Side-chain preferences of a minibinder against a Bacillaceae stress-induced protein

A phenylalanine on a largely helical surface marks the centre of the site on the target, a stress-induced protein from Bacillaceae. The binder is a 94-residue helical miniprotein. All structures here are predictions, and every outcome is computed from them rather than measured.

Target sequence: MDKLVSLQSKIEHYQQMELEFLRQNDDKKLRSVQKEIEKMKNELIDIQKTFEKQTEEVIKMYQIEMYDSSQPF

Starting binder: MSKKELLEMLKEYAEDLVKILETNPDEVTLEIAGQLAAAVSVLAKALAEDEEVKEEIEEIEEVIEKIEELVEDSEEYKKWYEKWSKKYEKFLKS

Predicted complex (target, then binder):
Amino acid sequence: MDKLVSLQSKIEHYQQMELEFLRQNDDKKLRSVQKEIEKMKNELIDIQKTFEKQTEEVIKMYQIEMYDSSQPF
Amino acid sequence: MSKKELLEMLKEYAEDLVKILETNPDEVTLEIAGQLAAAVSVLAKALAEDEEVKEEIEEIEEVIEKIEELVEDSEEYKKWYEKWSKKYEKFLKS
């Protein structure tokens, strides 16, 4: 889980750099930072997908246990 | 992985989300928060009678309450929470 906190913190830092380069009109550095931000946002999406799969496995494990523990069906 | 180990993992996720939500969270992070809160809500109902993990459930719900205070005004969080709640409730009823 350190990856989520670390990645969000890094994105925030790069967004501050993005604002700085925008103010300086430094198009080359701006585009480079924007590319890195996009890459890190894609990493966040991968983390979300992994979390989705883990959560579904968790719920399925408990669904099996609940099925055995006297549902009114 | 044991029930307690799994609940501890979810609690650690929730604690990390609190740290992120206190700053400038990305939209994907708001989705993860809504998804986690929905999952915990469903698991708390499913495990309401399980005295072995009652304390762990209460600890997680306390962290979720803090998350919801931080995102109370977020329409994006509410959208994700509703989406994931519907999905997870289907798992319980099917």

Binder helices 1 and 2 surround this residue, target F51, while helix 4 lies along the target from E52 to Q63. Each step mutates the best binder so far, called the reference, and is compared with it. Mutations carry forward only where stated.

(1) V28D alters a helix 2 valine that rests on target L44 and I45. With this mutation, the binder is predicted to bind less readily. No reliable pose emerges, probably because a carboxylate is costly to bury against aliphatic side chains.

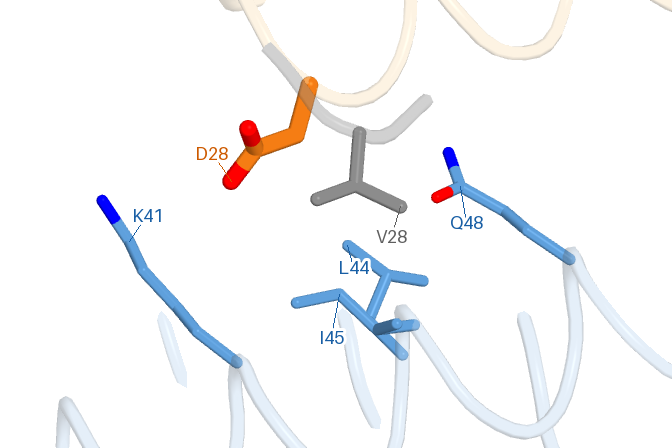
V28D, with the old side chain in gray, the new one in orange, and target K41, L44, I45 and Q48 in blue. These views use one predicted model apiece and draw its polar contacts as dashes; a bond that most other predictions lack is treated as absent in the text.

(2) L10F+Q35M+A39S spans helices 1 and 2. Binder L10 touches target F51, Q35 hydrogen-bonds to target Q48 and lies against F51 and E52, and A39 grazes target T55. The change leaves predicted affinity about the same. F10 adds target T55, M35 keeps its neighbours without the hydrogen bond, and S39 makes only faint contact. Extra packing may offset the lost bond.

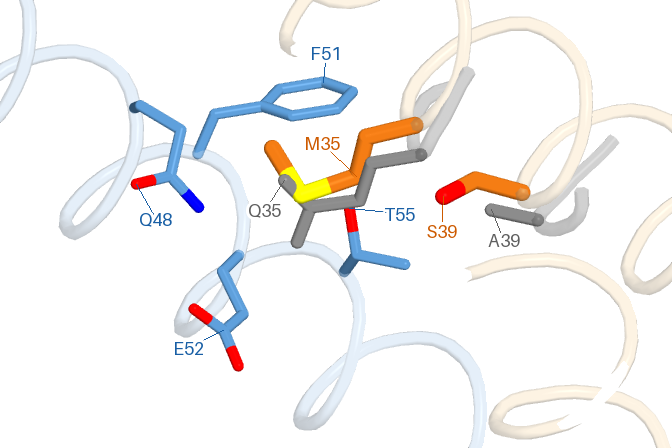
Q35M and A39S beside target Q48, F51, E52 and T55.

(3) I20A+Q35N+L36A shortens I20, which sits on helix 1 against target L4, V5 and Q8, along with Q35 and L36, which both meet target F51. The combination yields a stronger binder in the model and becomes the reference. A20 only brushes its neighbours, N35 and A36 still reach target F51, and binder K3 and L6 gain packing. Smaller side chains may let the helices settle better, although this step cannot assign individual credit.

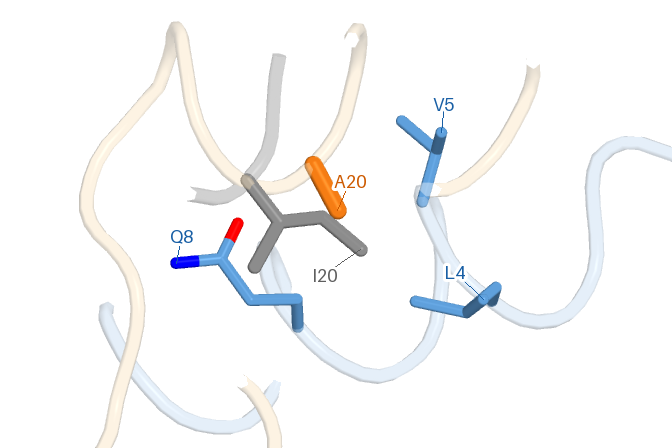
I20A beside target L4, V5 and Q8.

(4) K19L replaces a helix 1 lysine that leans on target V5. In silico, it looks like a downgrade. The variant's placement is uncertain, but target D2 is nearby and plausibly favors a positive charge over a plain hydrocarbon.

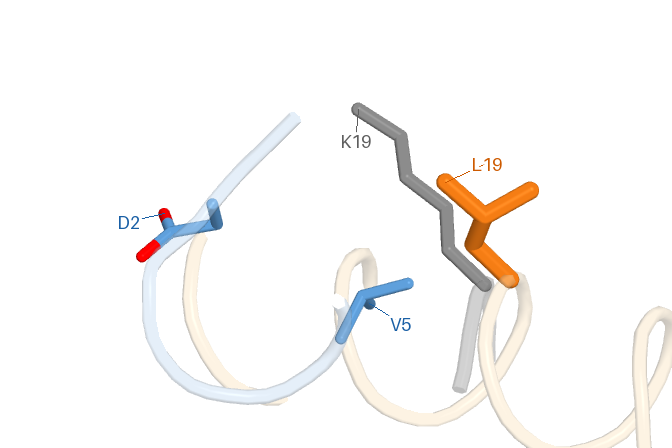
K19L beside target D2 and V5.

(5) A20R+F91W enlarges residues at both ends of the interface. A20 skims target L4, V5 and Q8, while F91, on helix 4, covers target E56, I59 and K60 and makes a backbone hydrogen bond to Q63. The binder is now expected to bind far less readily. No dependable complex is found; either larger side chain could crowd the target.

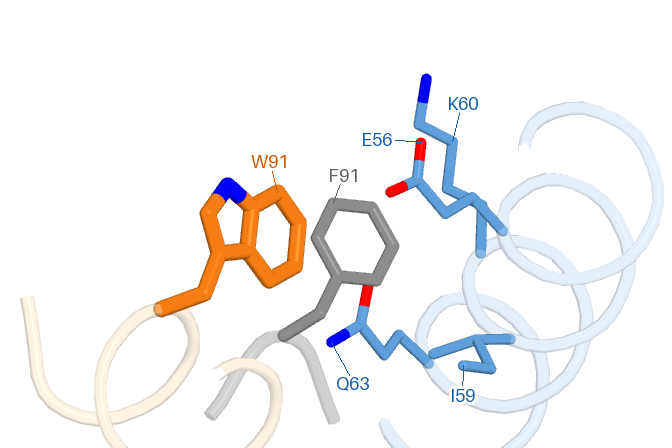
F91W, with the variant laid onto the reference pose, beside target E56, I59, K60 and Q63.

(6) I32V trims a helix 2 residue in contact with target L44 and Q48. Within the binder, this change sharply decreases computed affinity. The model cannot place the variant with confidence, so contacts offer no explanation, though valine may be too short to fill the space.

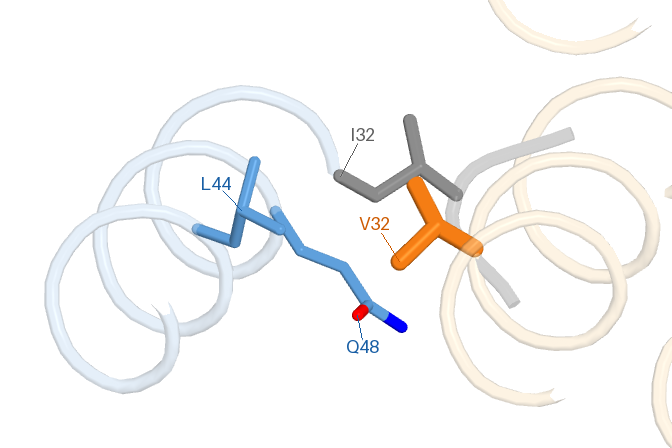
I32V beside target L44 and Q48.

(7) A20V adds bulk where alanine only just reaches target L4, V5 and Q8. It leaves an equally good binder by prediction. V20 sits more fully against those residues, and binder D16 regains target V5. The position seems to tolerate a modest nonpolar group without profiting from it.

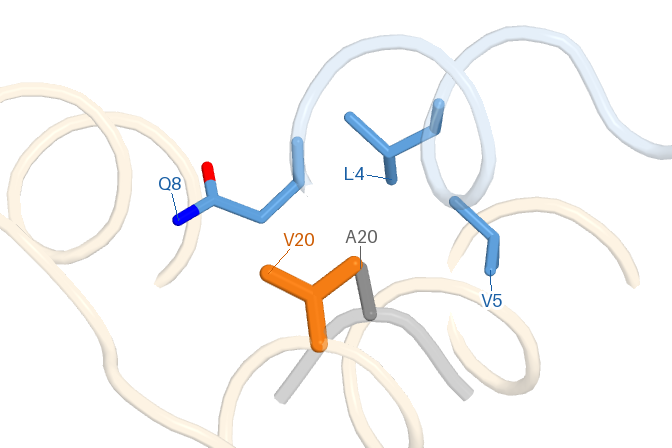
A20V beside target L4, V5 and Q8.

(8) W84F changes a helix 4 tryptophan lying against target Q48 and E52. The calculation indicates an upgrade, and the variant becomes the reference. F84 hardly touches either residue, but binder N35 now hydrogen-bonds to both. The smaller ring probably leaves room for these polar groups to pair.

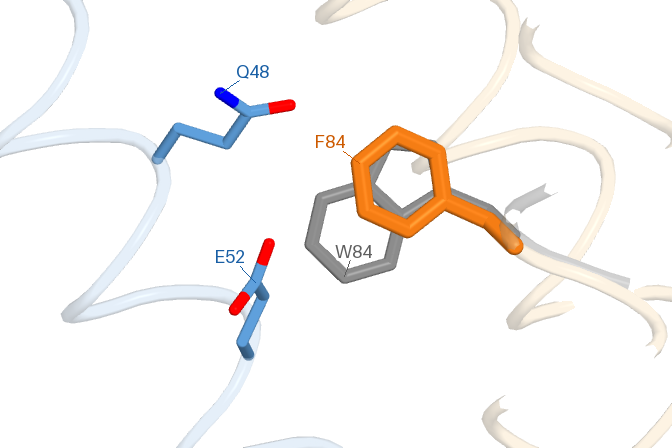
W84F beside target Q48 and E52.

(9) K3V replaces the lysine near the start of binder helix 1, which touches target M61 and forms a salt bridge with target E65. The binder is predicted to bind much less readily. V3 retains M61 but cannot form the bridge, and binder L92 loses target Y62. The charge pair likely anchors this end of the interface.

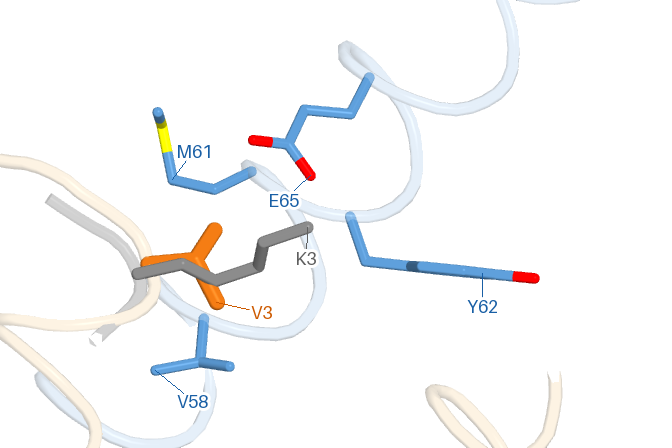
K3V beside target V58, M61, Y62 and E65.

(10) N35Q restores the starting residue where asparagine hydrogen-bonds to target Q48 and E52 and meets F51. The change greatly decreases modelled affinity. Q35 still contacts F51 and E52, but those hydrogen bonds disappear. The amide is the same, so the extra methylene apparently carries it out of position.

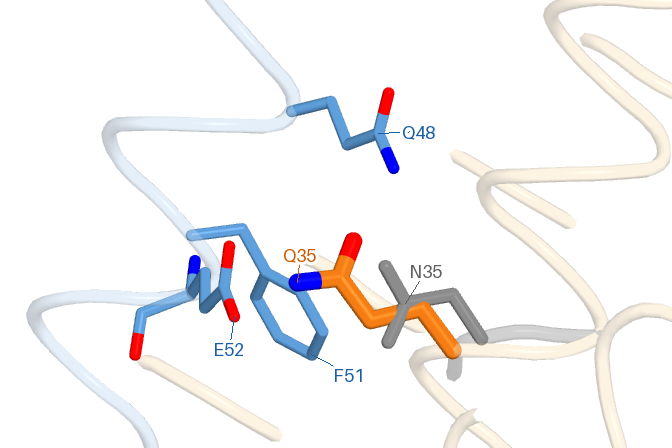
N35Q beside target Q48, F51 and E52.

(11) K3S+L10I+D16E falls within helix 1. Binder K3 engages target M61 and E65, L10 meets target F51 and Q54, and D16 sits near the like-charged target D2. The result is a weaker predicted binder. E16 hydrogen-bonds to the backbone of target L4 and V5, while S3 loses the salt bridge and I10 loses Q54. Given step 9, the missing bridge is a likely contributor.

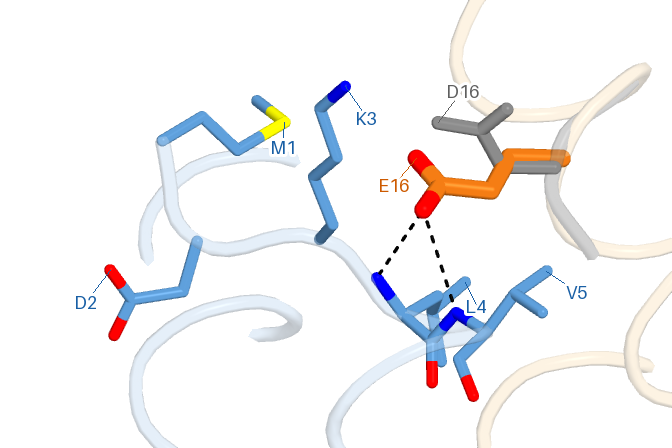
D16E beside target M1, D2, K3, L4 and V5.

(12) L6I+N24G changes L6, which lies on helix 1 against target Q54, E57, V58 and M61, and the loop residue N24, which makes a backbone hydrogen bond to target Q8. In silico, the pair looks like an upgrade, and it joins the reference. I6 keeps the same partners, G24 grazes target Q8 and E12, and binder D16 gains hydrogen bonds to the backbone of target K3 and L4. A more flexible loop may help D16 cap the target's first helix, but neither mutation is tested alone.

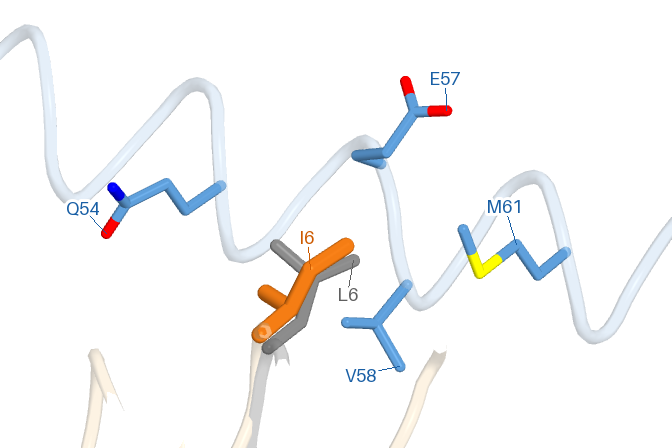
L6I beside target Q54, E57, V58 and M61.

(13) A46L+F84H+L92V involves helices 2 and 4. A46 touches target Y62, F84 skims target Q48 and E52, and L92 meets target I59 and Y62 with a backbone hydrogen bond to Q63. The binder is expected to bind far less readily. L46 adds target I59 and H84 stays marginal, but V92 loses steady contact and binder N35 loses its bond to target Q48. Either loss could contribute.

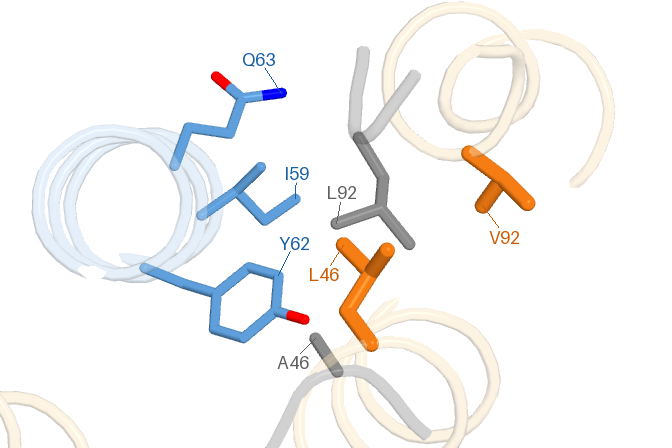
A46L and L92V beside target I59, Y62 and Q63.

(14) A36M+A46W+F91N alters A36, which brushes target F51, A46 beside target Y62, and F91 over target E56, I59 and K60. The change strongly decreases predicted affinity. M36 and W46 contact their predecessors' partners, whereas N91 offers only a hydrogen bond to E56, and binder L92 loses target Y62. Lost aromatic packing is a plausible cause, as is crowding by the larger residues.

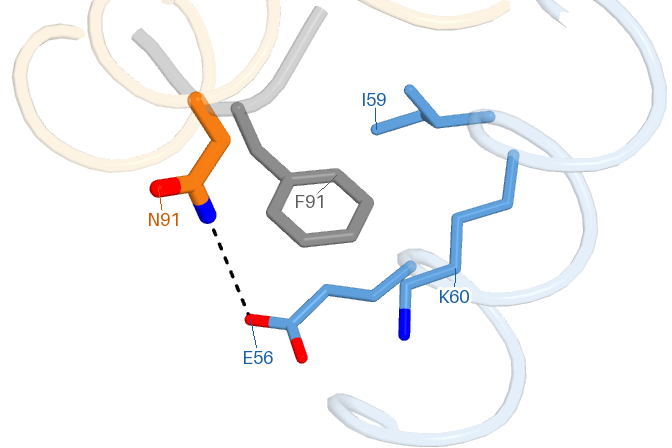
F91N beside target E56, I59 and K60.

(15) L10I+I32L+K93L changes L10 against target F51 and Q54, I32 now against target L4 and Q48, and K93 on helix 4, which grazes target Q63. It leaves a weaker binder in the model. I10 and L32 keep those partners, L93 has no stable contact, and binder D16 loses its bonds to the backbone of target K3 and L4. Altered branching may shift helix 1.

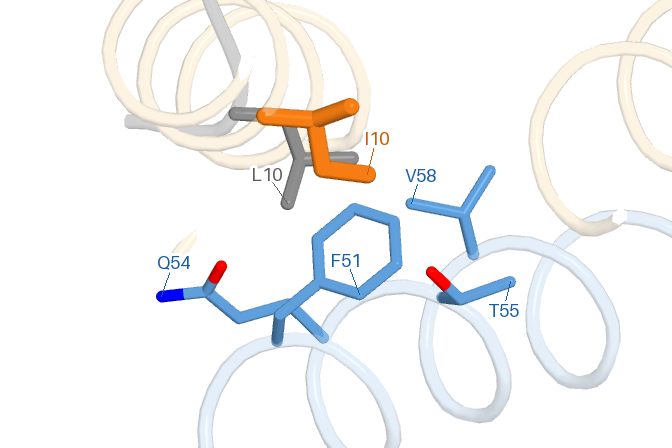
L10I beside target F51, Q54, T55 and V58.

(16) I32M substitutes an unbranched chain for the isoleucine touching target L4 and Q48. Computationally, it makes little difference. M32 holds both contacts, and helix 1 gains packing while binder D16 loses its bonds to the target backbone. Methionine presumably supplies the reach that valine lacks, with the other shifts roughly cancelling.

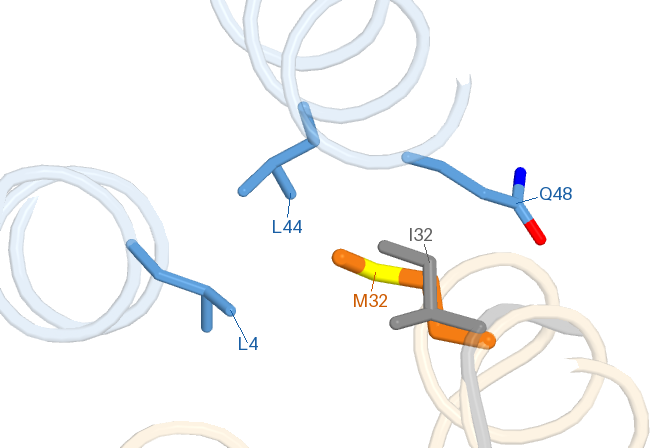
I32M beside target L4, L44 and Q48.

The best design is the reference from step 12. It carries L6I+I20A+N24G+Q35N+L36A+W84F, has a confidently modelled interface, and is predicted to bind far better than the starting binder.

Final binder: MSKKEILEMLKEYAEDLVKALETGPDEVTLEIAGNAAAAVSVLAKALAEDEEVKEEIEEIEEVIEKIEELVEDSEEYKKWYEKFSKKYEKFLKS

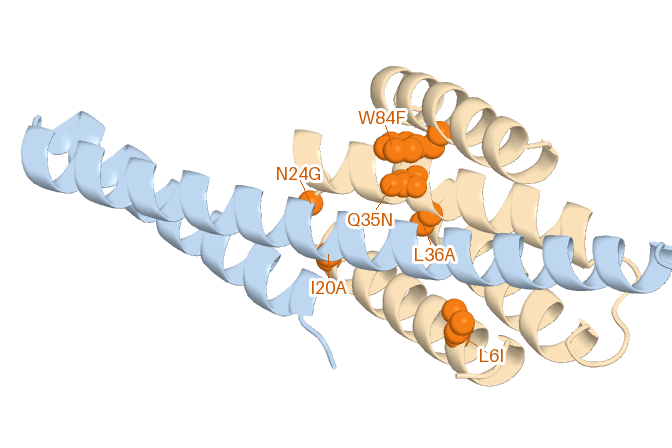
The final complex, with the target in pale blue, the binder in pale orange, and side chains that differ from the start as orange spheres.

The predictions favor a closely fitted centre, with binder L10, Y13 and A39 around target F51, and a short amide, N35, bonding to target Q48 and E52. Nearby, binder position 84 does better with phenylalanine than tryptophan, and position 32 accepts isoleucine or methionine. Toward the target's N-terminus, they favor binder V28, K19, alanine or valine at 20, and possibly D16 against the target backbone. At the other end, they favor binder K3 paired with target E65, and hydrophobic F91 and L92 over the target's I59 and Y62 patch.

The single changes to avoid in the binder are aspartate at 28, valine at 32, glutamine at 35, and an aliphatic residue in place of K3 or K19. Arginine at 20 and replacements of F91 or L92 also appear unfavorable, although that evidence comes only from combined mutations.